The target was a bacterial molecular chaperone.

Target sequence: MTDMPRSPGRKPYHYEMFNQQIGEIRSLLHILEMRDGLDEAANRPLLDIYETGEGVILEFDLPGFKLEDISLKVCGLMLMLDAYKPREATDGGLICMERHFGRFHHAVHIPGNVDPCSITAEYRRGVLRVVCPKTGELQVPIKEITIE

Starting minibinder: SRAEVIARMQPLFMLLIYAESSIKYSDDEETARRRKEEVIAVIRERAGGLPTDVKVTVEDSNGEQEINPPELYEYAERNLQASLDKARARLAQ

This is the structural model for those sequences.
């Protein structure tokens, strides 16, 4: 265990349990040879989840994406983010290569009860902000969320 | 129960969502076709025995659709074919 949570240390236990709950999906993708970087943490967008009086907010760091290359869908209480950032050709020789490109993916369990029809999203200044108002019942198992 | 049907369909919906992107951004058409065929076969097998007295609603860019659980593979076929068509268009450039 690292006993040094870096800055605003969040409790990763909730997040780890959530990832284990989707292990069936990961097994299926493995069998189908469709894991295309799914296990690479570098291509999993950084995420903060926090509660407000009105619901749950998720903020993903997605710098340098075109809006058309970001897909956000909800299935039950699972928010599924999939995005693609192509590497552009350059005129010069590369000296340092730390930016990540290609396919980005993150599947996140939304805490609490959320009506998928009430979820909204906005992409601004490289941050995808998803607002999930609280509700008593889930009504739609899958929805494509429009990003504005 | 409705909850049990939804819980059994949820992994299949998640598989479909991931597959759409995987196919759309494939490096070659043969891989995209193979992935489409394999995913549809899995969905058909896993959803084929589900009850028909519970319908599941999907809202996407084509509007709201009700899906009979054993027929989920038909929805998957349309969506993955659309992803394959996008892959073909991108690869032709």
């Amino acid at each position: 265990m690292t006993d040094m949570p870096r800055s605003p240390g969040r409790k990763p236990y909730h997040y780890e349990m959530f990832n284990q709950q989707i292990g069936e999906i990961r097994s299926l993708l493995h069998i189908l040879e469709m894991r295309d970087g799914l296990d690479e943490a570098a291509n999993r967008p950084l995420l903060d989840i926090y509660e407000t009086g009105e619901g749950v907010i998720l903020e993903f760091d997605l710098p340098g994406f075109k809006l058309e290359d970001i897909s956000l869908k909800v299935c039950g209480l699972m928010l599924m983010l999939d995005a693609y950032k192509p590497r552009e050709a350059t005129d010069g020789g590369l000296i340092c290569m730390e930016r990540h490109f290609g396919r980005f993916h993150h599947a996140v369990h939304i805490p609490g009860n959320v009506d998928p029809c009430s979820i909204t999203a906005e992409y601004r200044r490289g941050v995808l902000r998803v607002v999930c108002p609280k509700t008593g019942e889930l009504q739609v198992p899958i929805k494509e969320i429009t990003i504005e | 129960s409705r909850a049990e049907v939804i819980a059994r369909m949820q992994p299949l919906f998640m598989l479909l969502i991931y597959a759409e992107s995987s196919i759309k951004y494939s490096d070659d058409e043969e891989t995209a076709r193979r992935r489409k065929e394999e995913v549809i076969a899995v969905i058909r097998e896993r959803a084929g025995g589900l009850p028909t007295d519970v319908k599941v609603t999907v809202e996407d860019s084509n509007g709201e659709q009700e899906i009979n659980p054993p027929e989920l593979y038909e929805y998957a076929e349309r969506n993955l074919q659309a992803s394959l068509d996008k892959a073909r268009a991108r690869l032709a450039q």

All structures and binding changes described here were computed predictions, not experimental observations.

Swapping in I17R, the first step, left a far weaker predicted binder. In binder helix 1, I17 had rested against target M80, I142 and K73, whereas the arginine variant could not be placed reliably. A positive charge was probably unwelcome between hydrophobic side chains and a lysine. The starting sequence remained the working design.

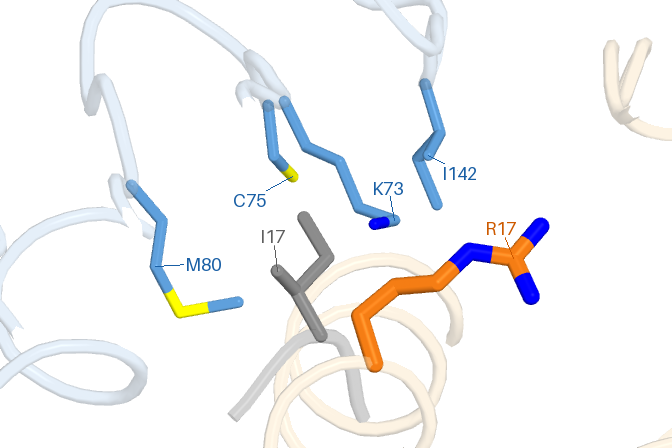
I17R beside target K73, C75, M80 and I142, with the old side chain gray, the new one orange and target residues blue. Only one of the repeated predictions is pictured each time, with dashes for its possible hydrogen bonds; the discussion ignores those that don't recur across predictions.

It was through Q10L that the binder was modified next, and its predicted affinity rose. Q10, in helix 1, had hydrogen-bonded to the backbone of target C75. Leucine gave up that bond but touched target F18 and G76 as well as C75, suggesting that nonpolar contact was worth more here. Q10L was carried forward.

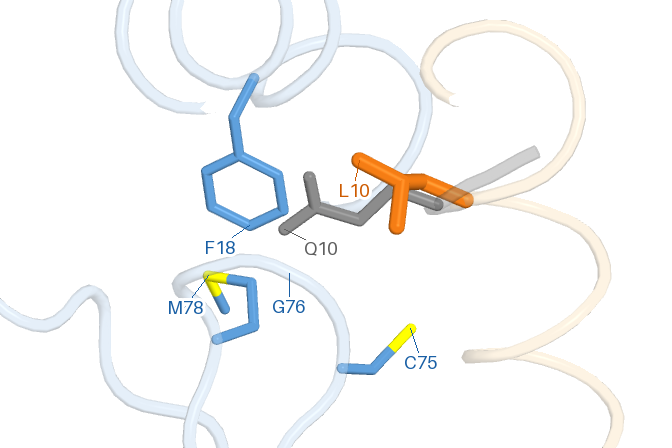
Q10L with target F18, C75, G76 and M78.

Versus the working design, the E77K variant was predicted to bind about equally well. Neither side chain at this helix 3 position kept steady contact with the target, which likely explained why reversing the charge mattered so little. The mutation was not kept.

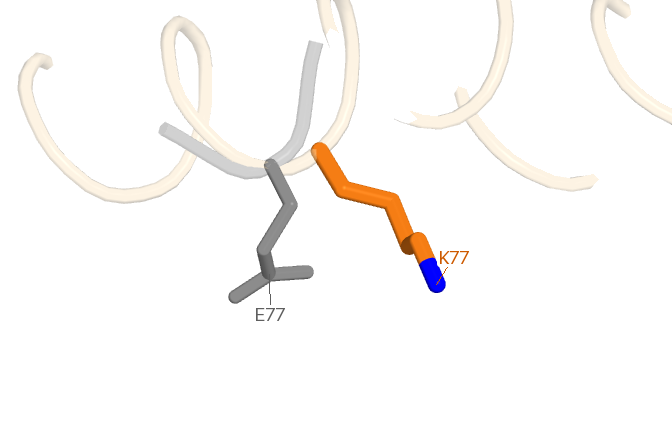
E77K, with no target residue close enough to be drawn.

Swapping in Y18K/R35H made predicted binding far weaker. In helix 1, Y18 had lain against target L29, L32, E33 and H105, hydrogen-bonding to target D36 and the L32 backbone. Lysine offered only a salt bridge to target E33. In helix 2, binder R35 had paired with target D36, while histidine touched target L38 instead. Losing the broad aromatic ring was a plausible cause, though the step did not separate the mutations. Both were dropped.

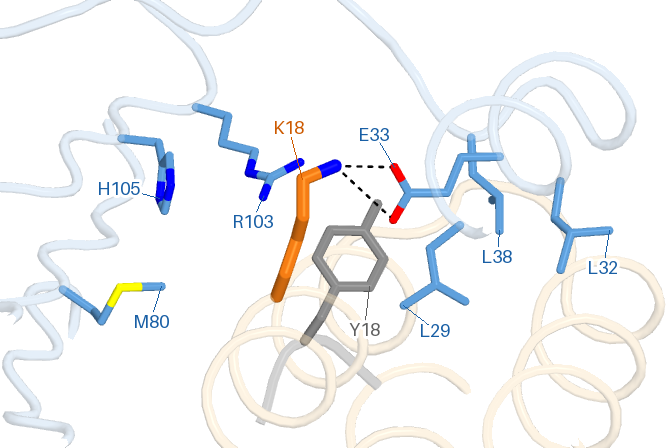
Y18K among target L29, L32, E33, L38 and H105.

With S21N/K36A/E59L, the binder's computed affinity fell. In helix 1, N21 stayed against target D82 but lacked serine's hydrogen bond to it. Position 36, in helix 2, had no lasting target contact either way. In strand 1, L59 preserved the backbone hydrogen bonds to target I142 and E144 and added contact with target V140. No single mutation could be blamed, and none was kept.

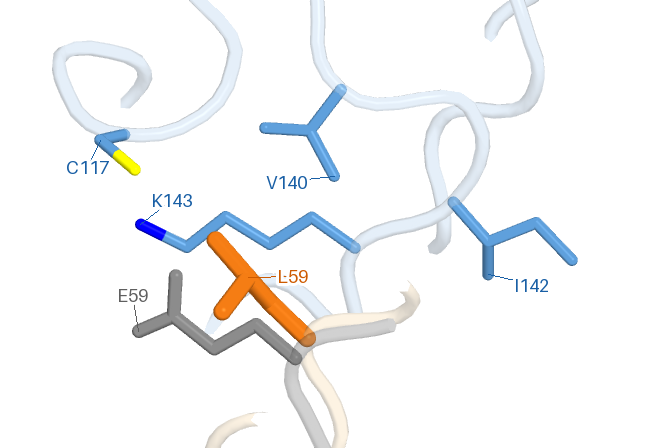
E59L near target C117, V140, I142 and K143.

Against the working design, the A3S/Y18L variant was predicted to be the weaker binder. A3, early in helix 1, had only grazed target M17, and serine made no steady contact. L18 reached target L29, G37, L38 and M80, but lost the tyrosine's hydrogen bonds and its contact with target H105. Hydrophobicity alone seemed insufficient at position 18, although an effect of A3S could not be excluded. The pair was set aside.

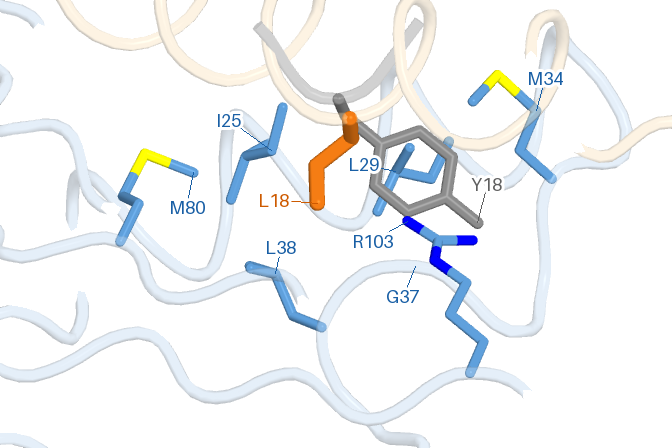
Y18L among target I25, L29, G37, L38 and M80.

Swapping in P11A/E59L gave a stronger predicted binder. In helix 1, P11 had touched only target I25, while alanine also met target Q21 and E24. The binder shifted, bringing its A7 against target Q20 and Q21. L59 made the same contacts as glutamate, with target I142, K143 and E144. Removing a proline, which cannot donate a helical hydrogen bond, may have let the helix seat better, but P11A was not tested alone. Both mutations joined Q10L in the working design.

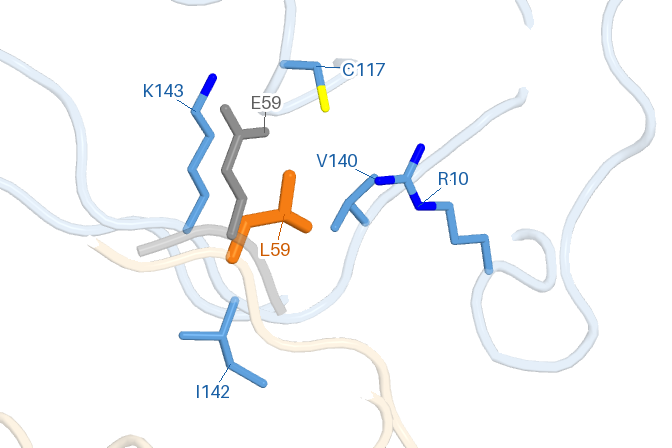
E59L with target R10, C117, V140, I142 and K143.

The next step modified the binder through S21N/Y25R, and modelled affinity fell sharply. N21 hydrogen-bonded to target D82, where serine had bonded to target R103. Farther along helix 1, Y25 had leaned on target Y84 and R103. Arginine kept the Y84 contact and formed a salt bridge with D82, but its charge lay close to that of R103, a possible source of repulsion. Neither mutation was retained.

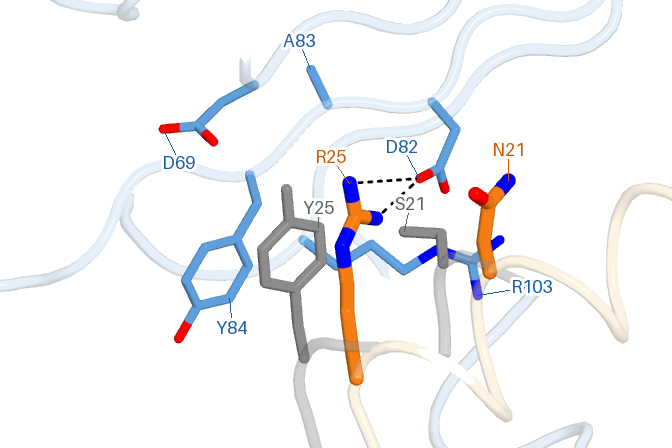
S21N/Y25R facing target D69, D82, Y84 and R103.

Versus the working design, Y25R alone was predicted to bind far more weakly. Arginine still touched target Y84 but no longer target R103, and the binder moved, its A7 and L10 losing contact with target Q21. This mutation was thus enough for a large loss, probably because a neutral aromatic ring suited the Y84 and R103 surface better than a flexible cation. Y25 stayed.

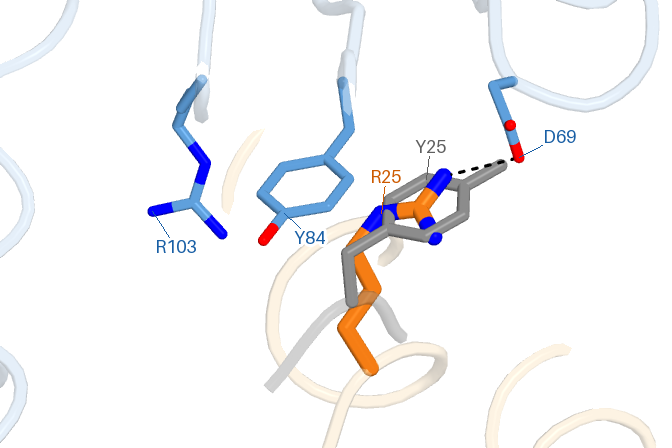
Y25R beside target D69, Y84 and R103.

Swapping in E64K left predicted binding about the same. Neither glutamate nor lysine at this strand 2 position engaged the target steadily, so the charge apparently had little to act on. The working design kept E64.

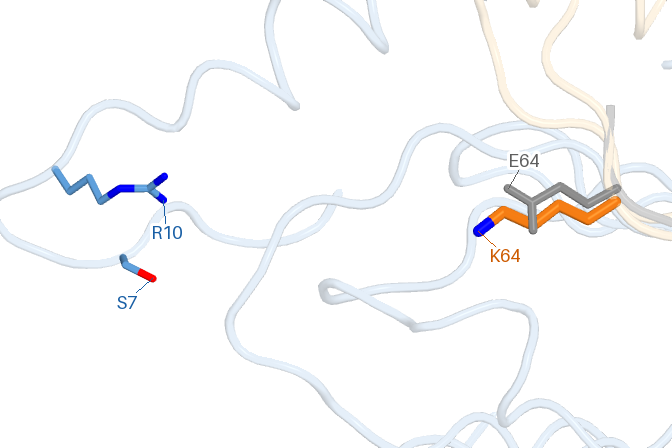
E64K with target S7 and R10.

When the binder was modified through A11E, its predicted affinity fell. Alanine had fitted against target Q21, E24 and I25. Glutamate held none of these contacts, and binder A7 and L10 also came away from target Q21. A longer, acidic side chain was probably both crowded and repelled by target E24. The mutation was discarded.

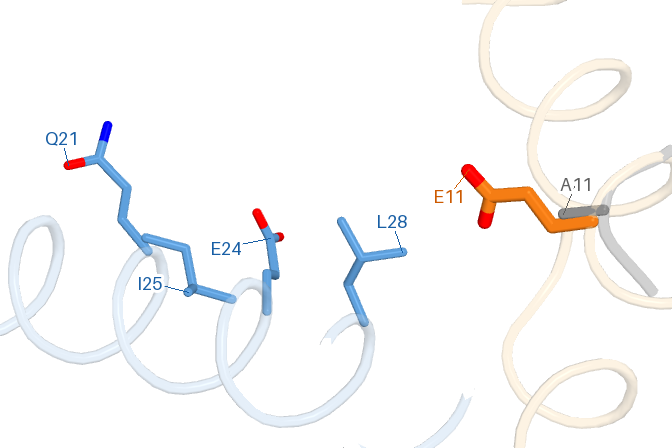
A11E facing target Q21, E24, I25 and L28.

Compared with the working design, Y25R/D60Y was by far the weaker binder in the prediction. R25 again touched target Y84 and paired with target D82, without the tyrosine's contact with target R103. In a binder loop, D60 had brushed target E144, and tyrosine found no steady partner. Binder L59 also lost its backbone bond to E144. The result resembled that of Y25R alone, leaving the effect of D60Y unclear, and both were dropped.

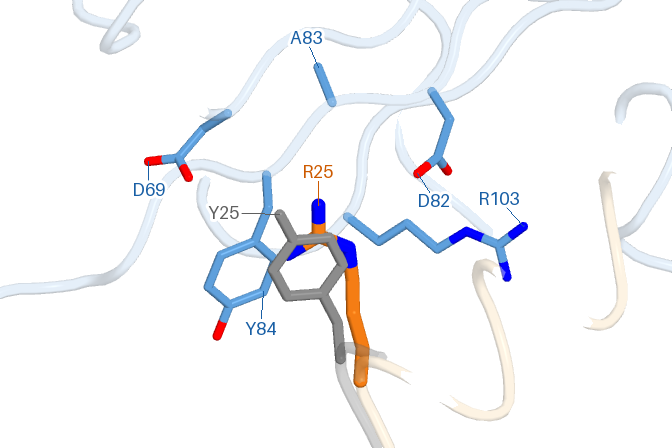
Y25R among target D69, D82, A83, Y84 and R103.

Swapping in S21N/R33E/R35K strengthened predicted binding. N21, like the serine before it, touched target D82 and hydrogen-bonded to target R103. In helix 2, binder position 33 had no steady contact before or after. Binder R35 had only skimmed target G37 and D39, whereas lysine settled against target L38, and binder E38 gained a salt bridge to target R35. A better fit of helix 2 may have been responsible, but the credit could not be divided. All three mutations were carried forward.

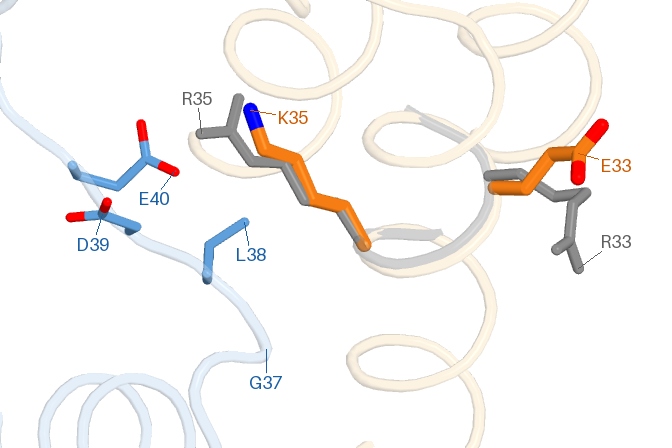
R33E/R35K with target G37, L38, D39 and E40.

It was through E20D/N21K that the binder was then changed, and its computed affinity dropped steeply. In helix 1, E20 had formed a salt bridge with target K73, and N21 a hydrogen bond with target R103. The variant yielded no trustworthy bound structure. Aspartate may have been too short to reach K73, or lysine repelled by these basic residues. The working design was unchanged.

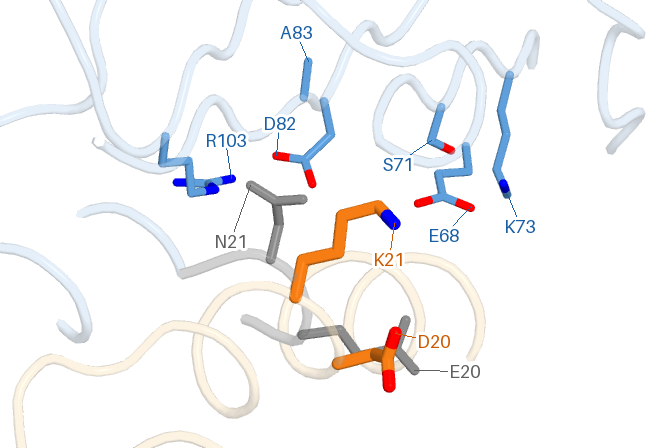
E20D/N21K near target S71, K73, D82 and R103.

Versus the working design, the R8L/V54I/K55R variant was expected to bind far more weakly. In helix 1, R8 had lain against target E24, while leucine met target Q21 instead. Loop positions 54 and 55 had no steady target contact in either form. The binder shifted, and its I6 and A7 lost contacts with target M17, Q20 and Q21. Removing a positive charge near E24 may have unsettled the helix, though the loop mutations could have contributed. None was kept.

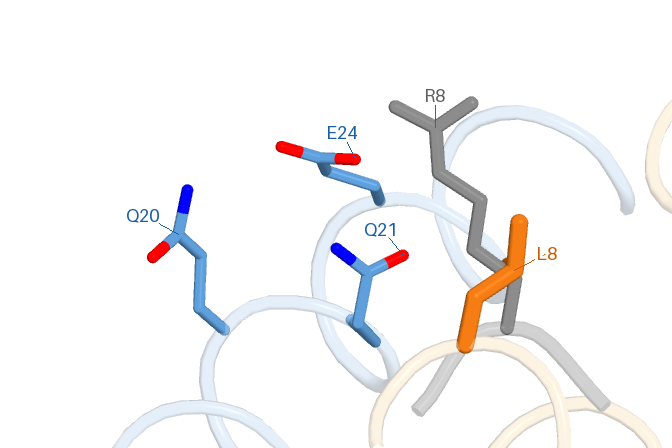
R8L beside target Q20, Q21 and E24.

Swapping in L10F/A11I/V42N left a much weaker predicted binder. F10 kept target C75 and reached target G76 and I142, but lost target Q21. I11 touched target Q21 and I25 rather than E24 and I25. In helix 2, V42 had rested on target L32, whereas asparagine scarcely reached target L28. The binder again shifted, losing contacts at its I6 and A7. Added bulk in helix 1 and a polar residue facing leucines were both plausible causes, and all three mutations were dropped.

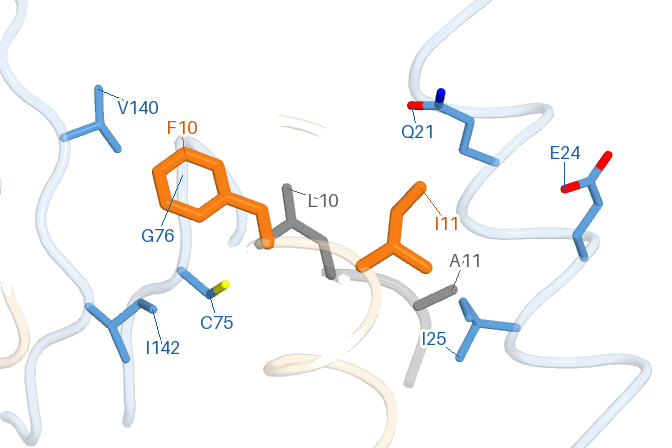
L10F/A11I among target Q21, E24, I25, C75, G76 and I142.

The best design overall carried Q10L/P11A/S21N/R33E/R35K/E59L. It was predicted to bind far better than the start, with a confidently modelled interface.

Final sequence: SRAEVIARMLALFMLLIYAENSIKYSDDEETAERKKEEVIAVIRERAGGLPTDVKVTVLDSNGEQEINPPELYEYAERNLQASLDKARARLAQ

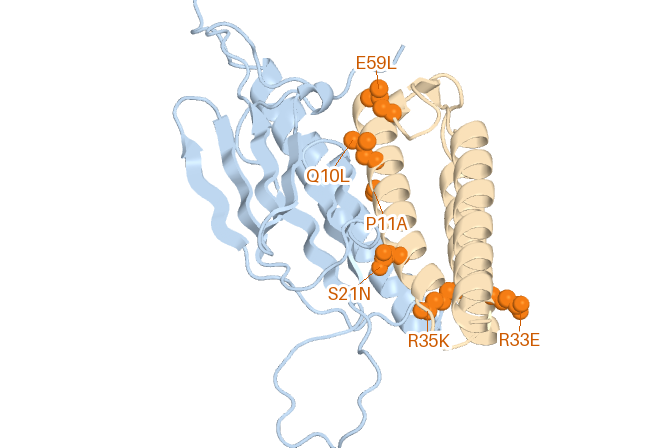
The final complex, with the target pale blue, the binder pale orange and side chains that differ from the start as orange spheres.

The predictions favored an interface carried by binder helix 1. Its nonpolar L10, M14, L15 and I17 covered a target surface that included I25, L28, L32, C75, M78 and M80, while small A7 and A11 sat against the target helix running through Q20 to I25. Tyrosine was preferred at binder position 18, against target L29 and H105, and at 25, against target Y84 and R103. Between these, binder E20 paired with target K73, and a neutral serine or asparagine at 21 fitted beside target D82 and R103. Helix 2 added support, with V39 and V42 on target L32, K35 on target L38, and salt bridges from E38 and R46 to target R35 and E24, respectively.

The clearest things to avoid, each tested alone, were arginine at binder position 17 or 25 and glutamate at 11. Less certainly, the combined steps argued against replacing binder R8, Y18, E20 or V42, putting lysine at 21, or adding bulk at 10 and 11. Charge reversals away from the interface, at binder positions 64 and 77, made little predicted difference.